Side-chain changes in a minibinder for a CheX-like domain

A tyrosine in a loop, just ahead of a strand, was the landmark of this site on the target, a chemotaxis phosphatase CheX-like domain-containing protein from Lachnospiraceae. Variants of a 91-residue helical minibinder were ranked against this target, each compared with the best so far, called the working design. All structures and outcomes were computed predictions, and none was measured in a laboratory.

Target sequence: MEDIRDILRIPGREVMAVTKILAGVDLEKIDSKQCRDSDIITVMIHTRGFFLANIRCEMNHDMYRQILSGMYGGGMPPEEERALYINEYMNVVCGRIVSKINTLTDSVSKLSVPEYFGENDPDYGRDEQAYHIMLVYRNGQGFVRFIIQFEFQQNGGDDV

Starting binder: MREYTEEEDEEDLAALYRILRGKRDEPGMKELLEKAFRYLYRQVEKVASESPRVRRLRRRMRRVARNGVGGASEDELRRLIQESLEVLADE

Co-folded model of the target and the binder:
Amino acid sequence: MEDIRDILRIPGREVMAVTKILAGVDLEKIDSKQCRDSDIITVMIHTRGFFLANIRCEMNHDMYRQILSGMYGGGMPPEEERALYINEYMNVVCGRIVSKINTLTDSVSKLSVPEYFGENDPDYGRDEQAYHIMLVYRNGQGFVRFIIQFEFQQNGGDDV
Amino acid sequence: MREYTEEEDEEDLAALYRILRGKRDEPGMKELLEKAFRYLYRQVEKVASESPRVRRLRRRMRRVARNGVGGASEDELRRLIQESLEVLADE
Repeated sequence: MEDIRDILRIPGREVMAVTKILAGVDLEKIDSKQCRDSDIITVMIHTRGFFLANIRCEMNHDMYRQILSGMYGGGMPPEEERALYINEYMNVVCGRIVSKINTLTDSVSKLSVPEYFGENDPDYGRDEQAYHIMLVYRNGQGFVRFIIQFEFQQNGGDDV
Repeated sequence: MREYTEEEDEEDLAALYRILRGKRDEPGMKELLEKAFRYLYRQVEKVASESPRVRRLRRRMRRVARNGVGGASEDELRRLIQESLEVLADE
């Protein structure tokens, strides 16, 4: 049975690593109190299996532009393709999180397809009674926030 | 001697995993919350950061431990567990 600290450190490490690898953006961790919402882009994904989670990624327009430009190789992709790039970013980040947790815990979890909401703010995945972690990062005027509501399901009992 | 053995750590960690399954009406829930609190208290004490958030959390957890974990309500233990997860993830 793995130390919970080793699991809890995975999301932040993968967010920083993937953002650097895919987009060339160096993220700096910041306190959630320093983050102010204005015109937020939202994308969500969920998992099923041992690591049962709803993962919400929120970014301001500056970070959105930084990530898209980095992944596209400079400039911006055509507007009709931008959601695909954000969905791919979300896929890679969350895929690596799930993969690392699966390996660490010798468990199985699967990732859904991402749901891109753009500037729409979906009113779910915010159950205040659910256990969660919040990771907030910046680069310049850009910020990105990951909110991970999670449970450990079914196969966790085999390891106790 | 050390405060806790590896066997005690494993028991308390197992209780934390059971809490994190999301069920709220499991028999013996209060005892599980107490064990999960003890495990997380030990982990939070190891955090290197001296941020105001960490110092406030430590102060709250030390008060609960001093007064007897069994005296804390389920709601208070759940709140402390939640803040511990956030502090440990932010490390």

That tyrosine, target Tyr131, lay against Ile19 and Leu20 from the binder's first helix and Ile81 and Leu85 from its fourth. The first helix also reached target Met1, Phe150 and Phe152. The fourth met target His132 and Ile133 on the strand, along with a target helix bearing Arg5, Leu8 and Arg9.

In round 1, Arg21→Ile/Arg24→Thr left the working design as by far the better predicted binder. Binder Arg21 had hydrogen-bonded through its backbone to target Gln153, while Arg24 had rested on target Gln129 and bonded to its backbone. The variant could not be placed reliably on the target. Short, branched side chains may have suited this polar edge poorly, but the two effects could not be separated.

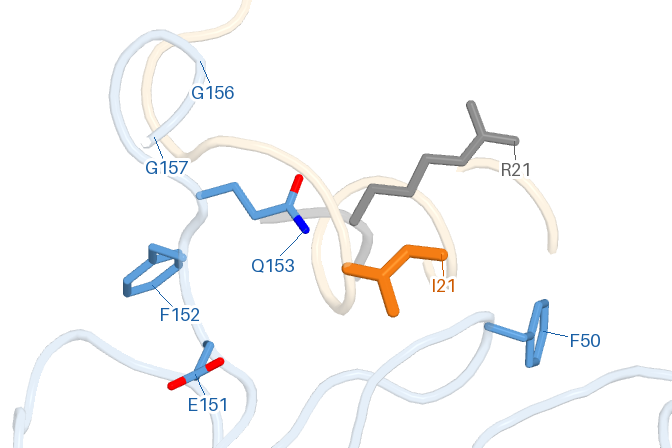
Binder Arg21→Ile, with the old side chain gray, the new one orange, and target residues including Glu151, Phe152 and Gln153 blue. The close-ups each come from a single predicted structure, whose polar contacts are dashed; a bond that most other predictions lack is treated as absent in the text.

Round 2, Ala14→Arg/Ile19→Val, pushed predicted binding downward. In the first helix, Ala14 had touched target Met1, whereas arginine found no lasting partner. Valine still met target Tyr131. Packing shifted nearby, with binder Leu16 leaving target Ile4 and binder Leu85 replacing Leu20 against target Phe150. This round alone could not assign the loss to either change.

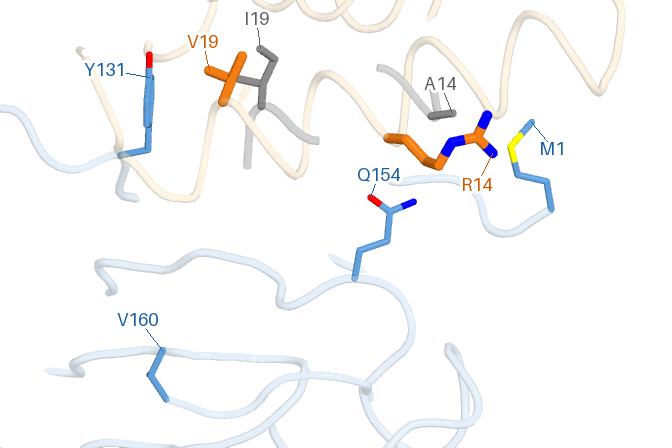
Binder Ala14→Arg/Ile19→Val, with target Met1, Tyr131, Gln154 and Val160.

Round 3 assessed Ala89→Arg, and the variant was predicted to bind far less strongly than the working design. Ala89, near the end of the fourth helix, had tucked its methyl group against target Leu8 and Ile133. No dependable complex emerged with arginine, probably because this tight, nonpolar spot could not accept a long, charged side chain.

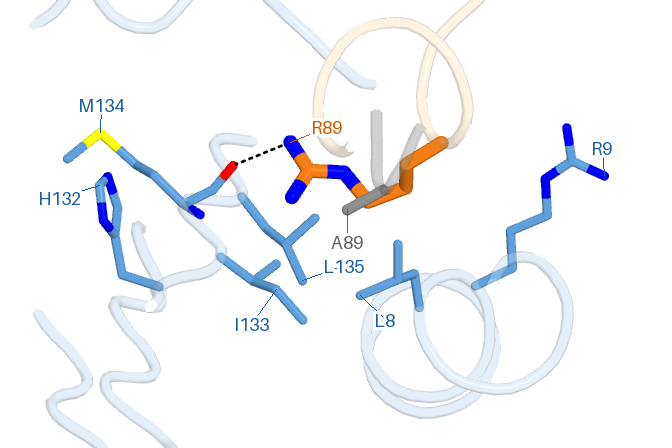
Binder Ala89→Arg, with target residues including Leu8, Arg9 and Ile133.

After Leu20→Ile in round 4, modelled binding deteriorated sharply. Binder Leu20 had nestled among target Tyr131, Phe150 and Phe152, its backbone hydrogen-bonded to that of Phe152. With isoleucine, the binder's position became uncertain. The two residues are equal in size, but isoleucine branches nearer the backbone, so the aromatic cluster appeared to demand a particular shape as well as hydrophobicity.

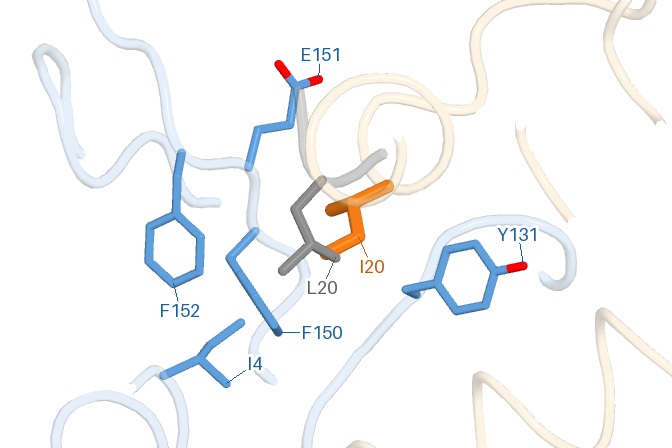
Binder Leu20→Ile, with target residues including Tyr131, Phe150 and Phe152.

In round 5, the computed affinity of the Leu20→Trp variant was far lower than that of the working design. Leucine's contacts with the aromatic cluster gave way to no convincing arrangement. Tryptophan often packs well against other rings, but here it was presumably too bulky, again suggesting a space closely fitted to leucine.

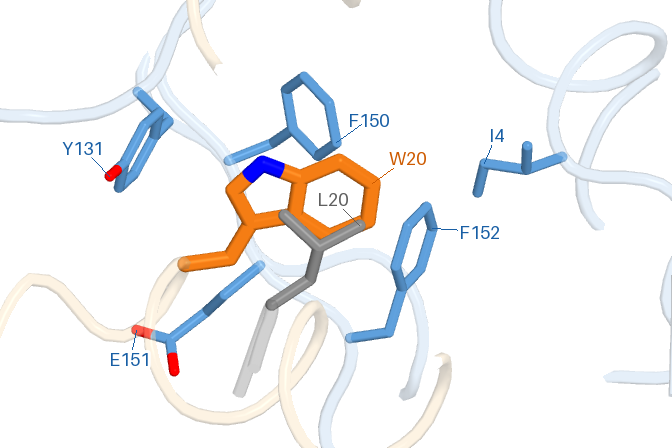
Binder Leu20→Trp, beside target Ile4, Tyr131, Phe150, Glu151 and Phe152.

Once Tyr39→Trp/Ile81→Tyr was introduced in round 6, the binder was expected to hold the target much more loosely. Tyr39 in the second helix had hydrogen-bonded to target Asp3, and Ile81 had leaned on target Tyr131. The variant had no well-defined placement. Loss of the hydroxyl at position 39 or crowding by either larger side chain could have been responsible.

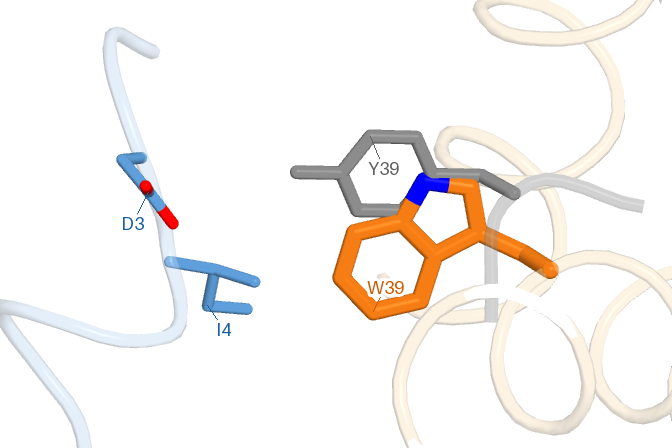
Binder Tyr39→Trp, with target Asp3 and Ile4.

In round 7, Glu86→Asp left the working design far ahead in predicted binding. Glu86 in the fourth helix had only grazed target His132 and Ile133. The shorter aspartate gained a hydrogen bond to the backbone of target Met134, but binder Glu91 lost its salt bridge to target Arg9. Reaching the strand with so short a side chain may have displaced the end of the helix.

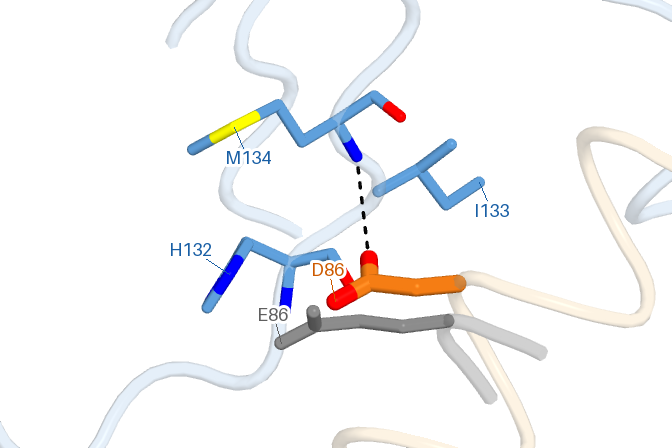
Binder Glu86→Asp, with target His132, Ile133 and Met134.

Round 8, Tyr17→Val/Ile81→Val, drove predicted binding steeply downward. Tyr17 in the first helix had lain against target Met1, Phe50 and Phe152 and hydrogen-bonded to the backbone of Glu2, while binder Ile81 had met target Tyr131. With both shortened, no trustworthy complex was obtained. Lost nonpolar surface was a plausible cause, though the share of each change was unknown.

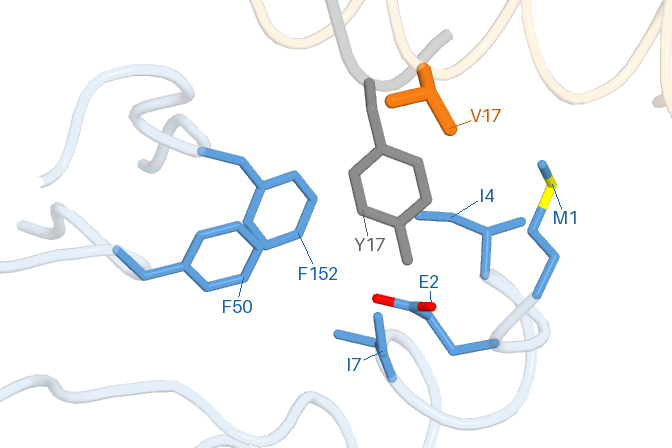
Binder Tyr17→Val, with target residues including Met1, Glu2, Phe50 and Phe152.

Round 9 assessed Tyr17→Ile alone, and this variant was modelled as binding far less strongly than the working design. Isoleucine retained only the contact with target Met1, and the salt bridge from binder Glu91 to target Arg9 also disappeared. The position apparently needed tyrosine's reach, with a ring to meet the phenylalanines and a hydroxyl to meet the target backbone.

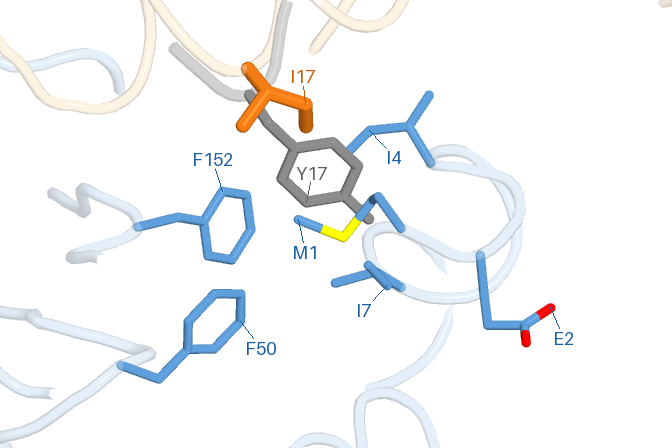
Binder Tyr17→Ile, among target Met1, Glu2, Ile4, Ile7, Phe50 and Phe152.

After Leu33→Asp in round 10, computed binding deteriorated. Both residues at this second-helix position merely brushed target Tyr131, so direct contact explained little. Elsewhere, binder Leu16 and Arg24 lost their packing against target Ile4 and Gln129, and binder Glu91 traded its salt bridge with target Arg9 for a backbone hydrogen bond. Aspartate, charged and a poor helix former, may have disturbed the binder's own fold.

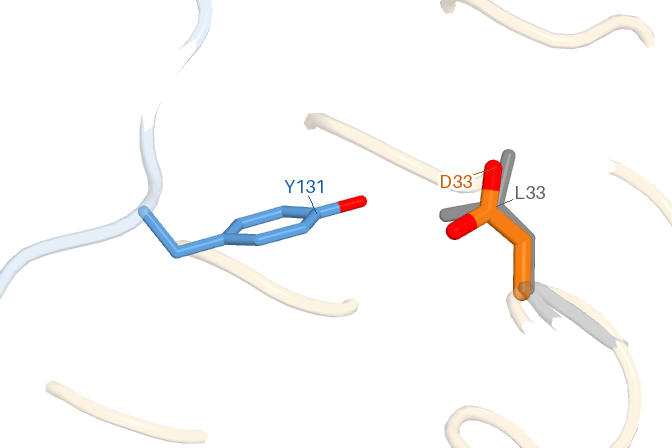
Binder Leu33→Asp near target Tyr131, with the old binder superimposed on the new pose.

In round 11, the predicted affinity of the Arg53→Glu variant was higher than that of the working design. Arg53 in the third helix had no persistent target partner. Glutamate lay near the like charge of target Asp31, and binder Arg24 lost its packing against target Gln129, so the contacts did not explain the gain. An acidic residue may have eased repulsion within this arginine-rich helix. The change was carried forward.

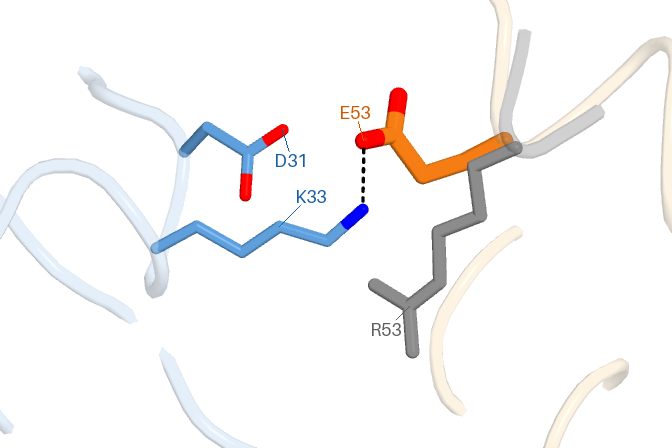
Binder Arg53→Glu, with target Asp31 and Lys33.

Once Ala89→Asp/Glu91→Gln was introduced in round 12, the binder was predicted to hold the target far more loosely. In the working design, Ala89 met target Leu8 and Ile133, and the terminal Glu91 formed salt bridges with target Arg5 and Arg9. The variant found no reliable placement. It put a charge at a nonpolar patch and removed one beside the arginines, and either could have been costly.

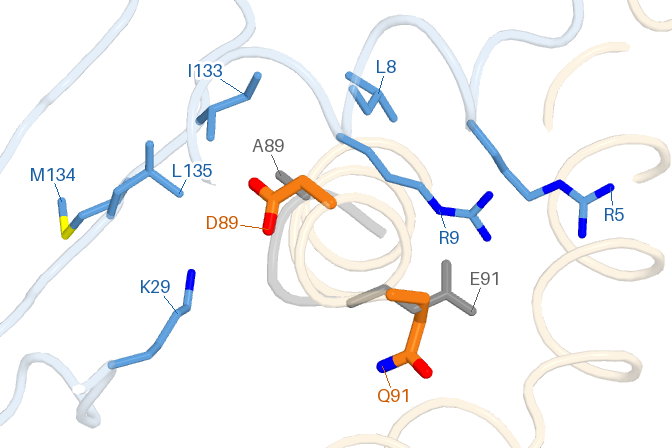
Binder Ala89→Asp/Glu91→Gln, with target residues including Arg5, Leu8, Arg9 and Ile133.

In round 13, Ala89→Trp/Asp90→Tyr left the working design much the better modelled binder. Next to the snugly placed Ala89, binder Asp90 had touched target Lys29 and hydrogen-bonded to it through its own backbone. With the two aromatic residues, the complex was poorly defined. Crowding at position 89 would fit every replacement tried there, although Tyr90 may have contributed.

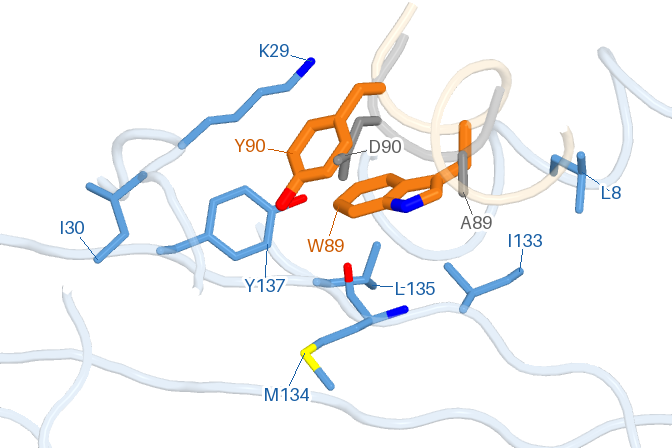
Binder Ala89→Trp/Asp90→Tyr, with target residues including Leu8, Lys29 and Ile133.

Round 14, Leu13→Tyr/Tyr17→Gln, pushed expected binding far downward. Tyr13 kept leucine's contact with target Met1 and added Ile4. Gln17, however, only skimmed target Phe152 and Gln154, giving up tyrosine's packing and its bond to Glu2. Binder Leu20, Arg21 and Tyr39 also lost hydrogen bonds to the target. Round 9 made removal of Tyr17 the likelier cause, without clearing Tyr13.

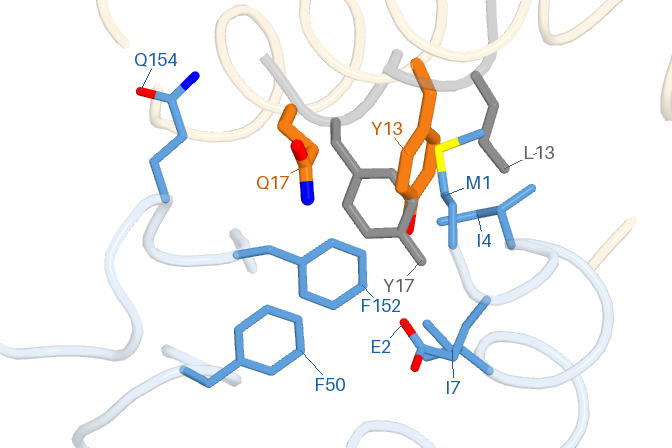
Binder Leu13→Tyr/Tyr17→Gln, with target residues including Met1, Ile4, Phe152 and Gln154.

Round 15 assessed Ile19→Val alone, and the variant was predicted to bind about as strongly as the working design. Valine, one carbon smaller, still rested on target Tyr131, although binder Arg21 lost its backbone bond to target Gln153. The change was not kept. Its neutrality pointed toward Ala14→Arg as the liability in round 2, with the caution that the working design had since gained Glu53.

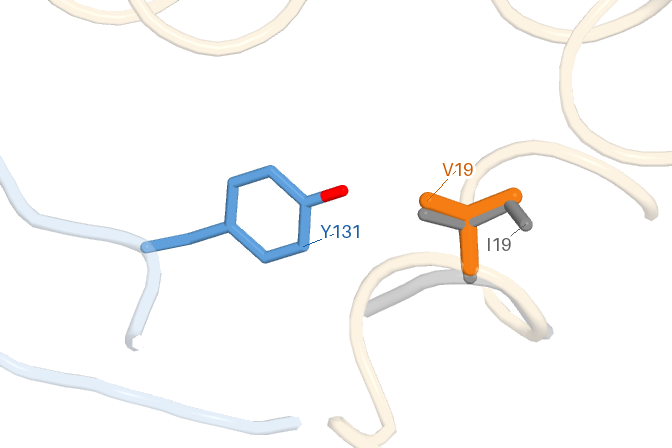
Binder Ile19→Val, beside target Tyr131.

After Glu86→Gln in round 16, modelled binding improved. Glu86 had been hydrogen-bonded to target His132 in the working design. Glutamine instead lay against target Ile133 and Met134 and bonded to the Met134 backbone, while binder Gln82 gained a bond to His132. Aspartate had also reached that backbone in round 7, so the advantage probably came from glutamine's greater length and neutral amide, which can donate hydrogen bonds as well as accept them. Gln86 joined the working design.

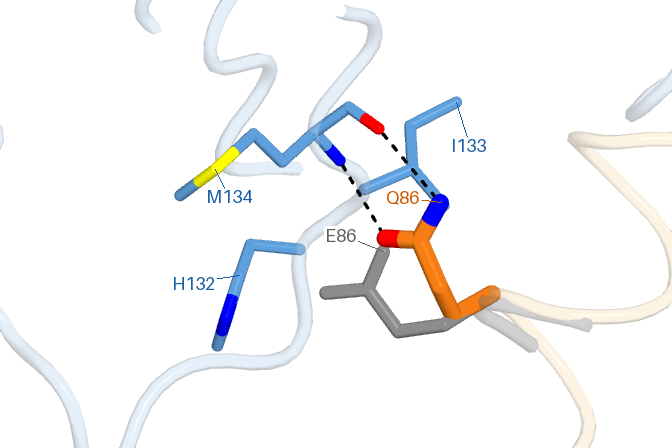
Binder Glu86→Gln, alongside target His132, Ile133 and Met134.

In round 17, the computed affinity of the Tyr4→Pro/Leu13→Lys variant was higher than that of the working design. Binder position 4, in a loop, made no sustained target contact before or after. Lys13 preserved leucine's packing against target Met1, adding a hydrogen bond to its backbone and a salt bridge to target Asp3. Binder Tyr17 and Tyr39 gained contacts with target Ile4, while binder Ala14 left Met1. Lysine's nonpolar stem and charged tip offered the readier explanation, but its effect was not isolated from proline's. Both changes were kept.

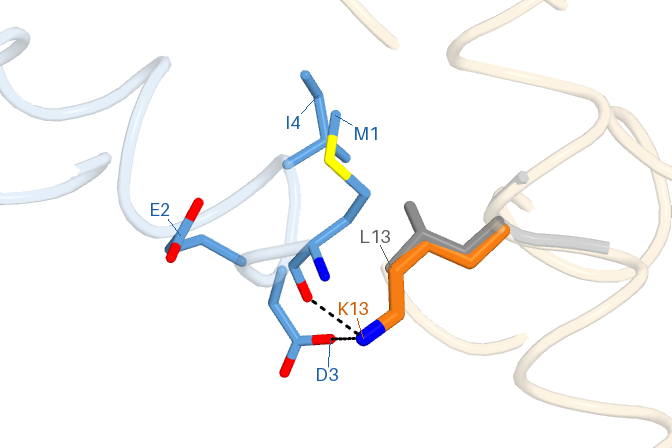
Binder Leu13→Lys, with target Met1, Glu2, Asp3 and Ile4.

The best design overall carried Tyr4→Pro/Leu13→Lys/Arg53→Glu/Glu86→Gln. It ranked far above the start in predicted binding, and its interface was modelled with confidence.

Final binder: MREPTEEEDEEDKAALYRILRGKRDEPGMKELLEKAFRYLYRQVEKVASESPEVRRLRRRMRRVARNGVGGASEDELRRLIQESLQVLADE

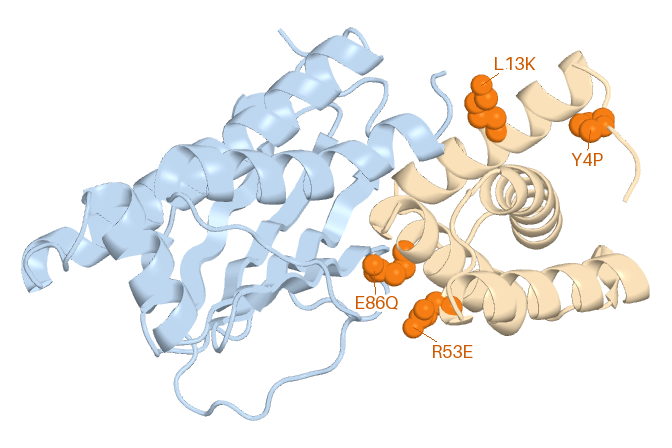
The whole final complex, with the target pale blue, the binder pale orange, and side chains that differ from the start as orange spheres.

For this target, the predictions favored a closely fitted nonpolar center. That meant tyrosine at binder position 17 to span target Met1 and Phe152, leucine at 20 among target Tyr131, Phe150 and Phe152, and a small alanine at 89 against target Ile133. Position 19 accepted isoleucine or valine. Binder Tyr39, Ile81 and the arginines at 21 and 24 seemed worth retaining, although they were changed only in pairs.

Around that center, the predictions favored complementary polar groups: glutamine at 86 along the target strand and, on less direct evidence, lysine at 13 beside target Asp3 and acidic residues at 90 and 91 facing target Lys29, Arg5 and Arg9. Glutamate was preferred to arginine at 53 for reasons the contacts left open. The predictions argued against bulk or charge at 89, a reshaped side chain at 20, loss of the ring at 17, and aspartate at 33 or 86.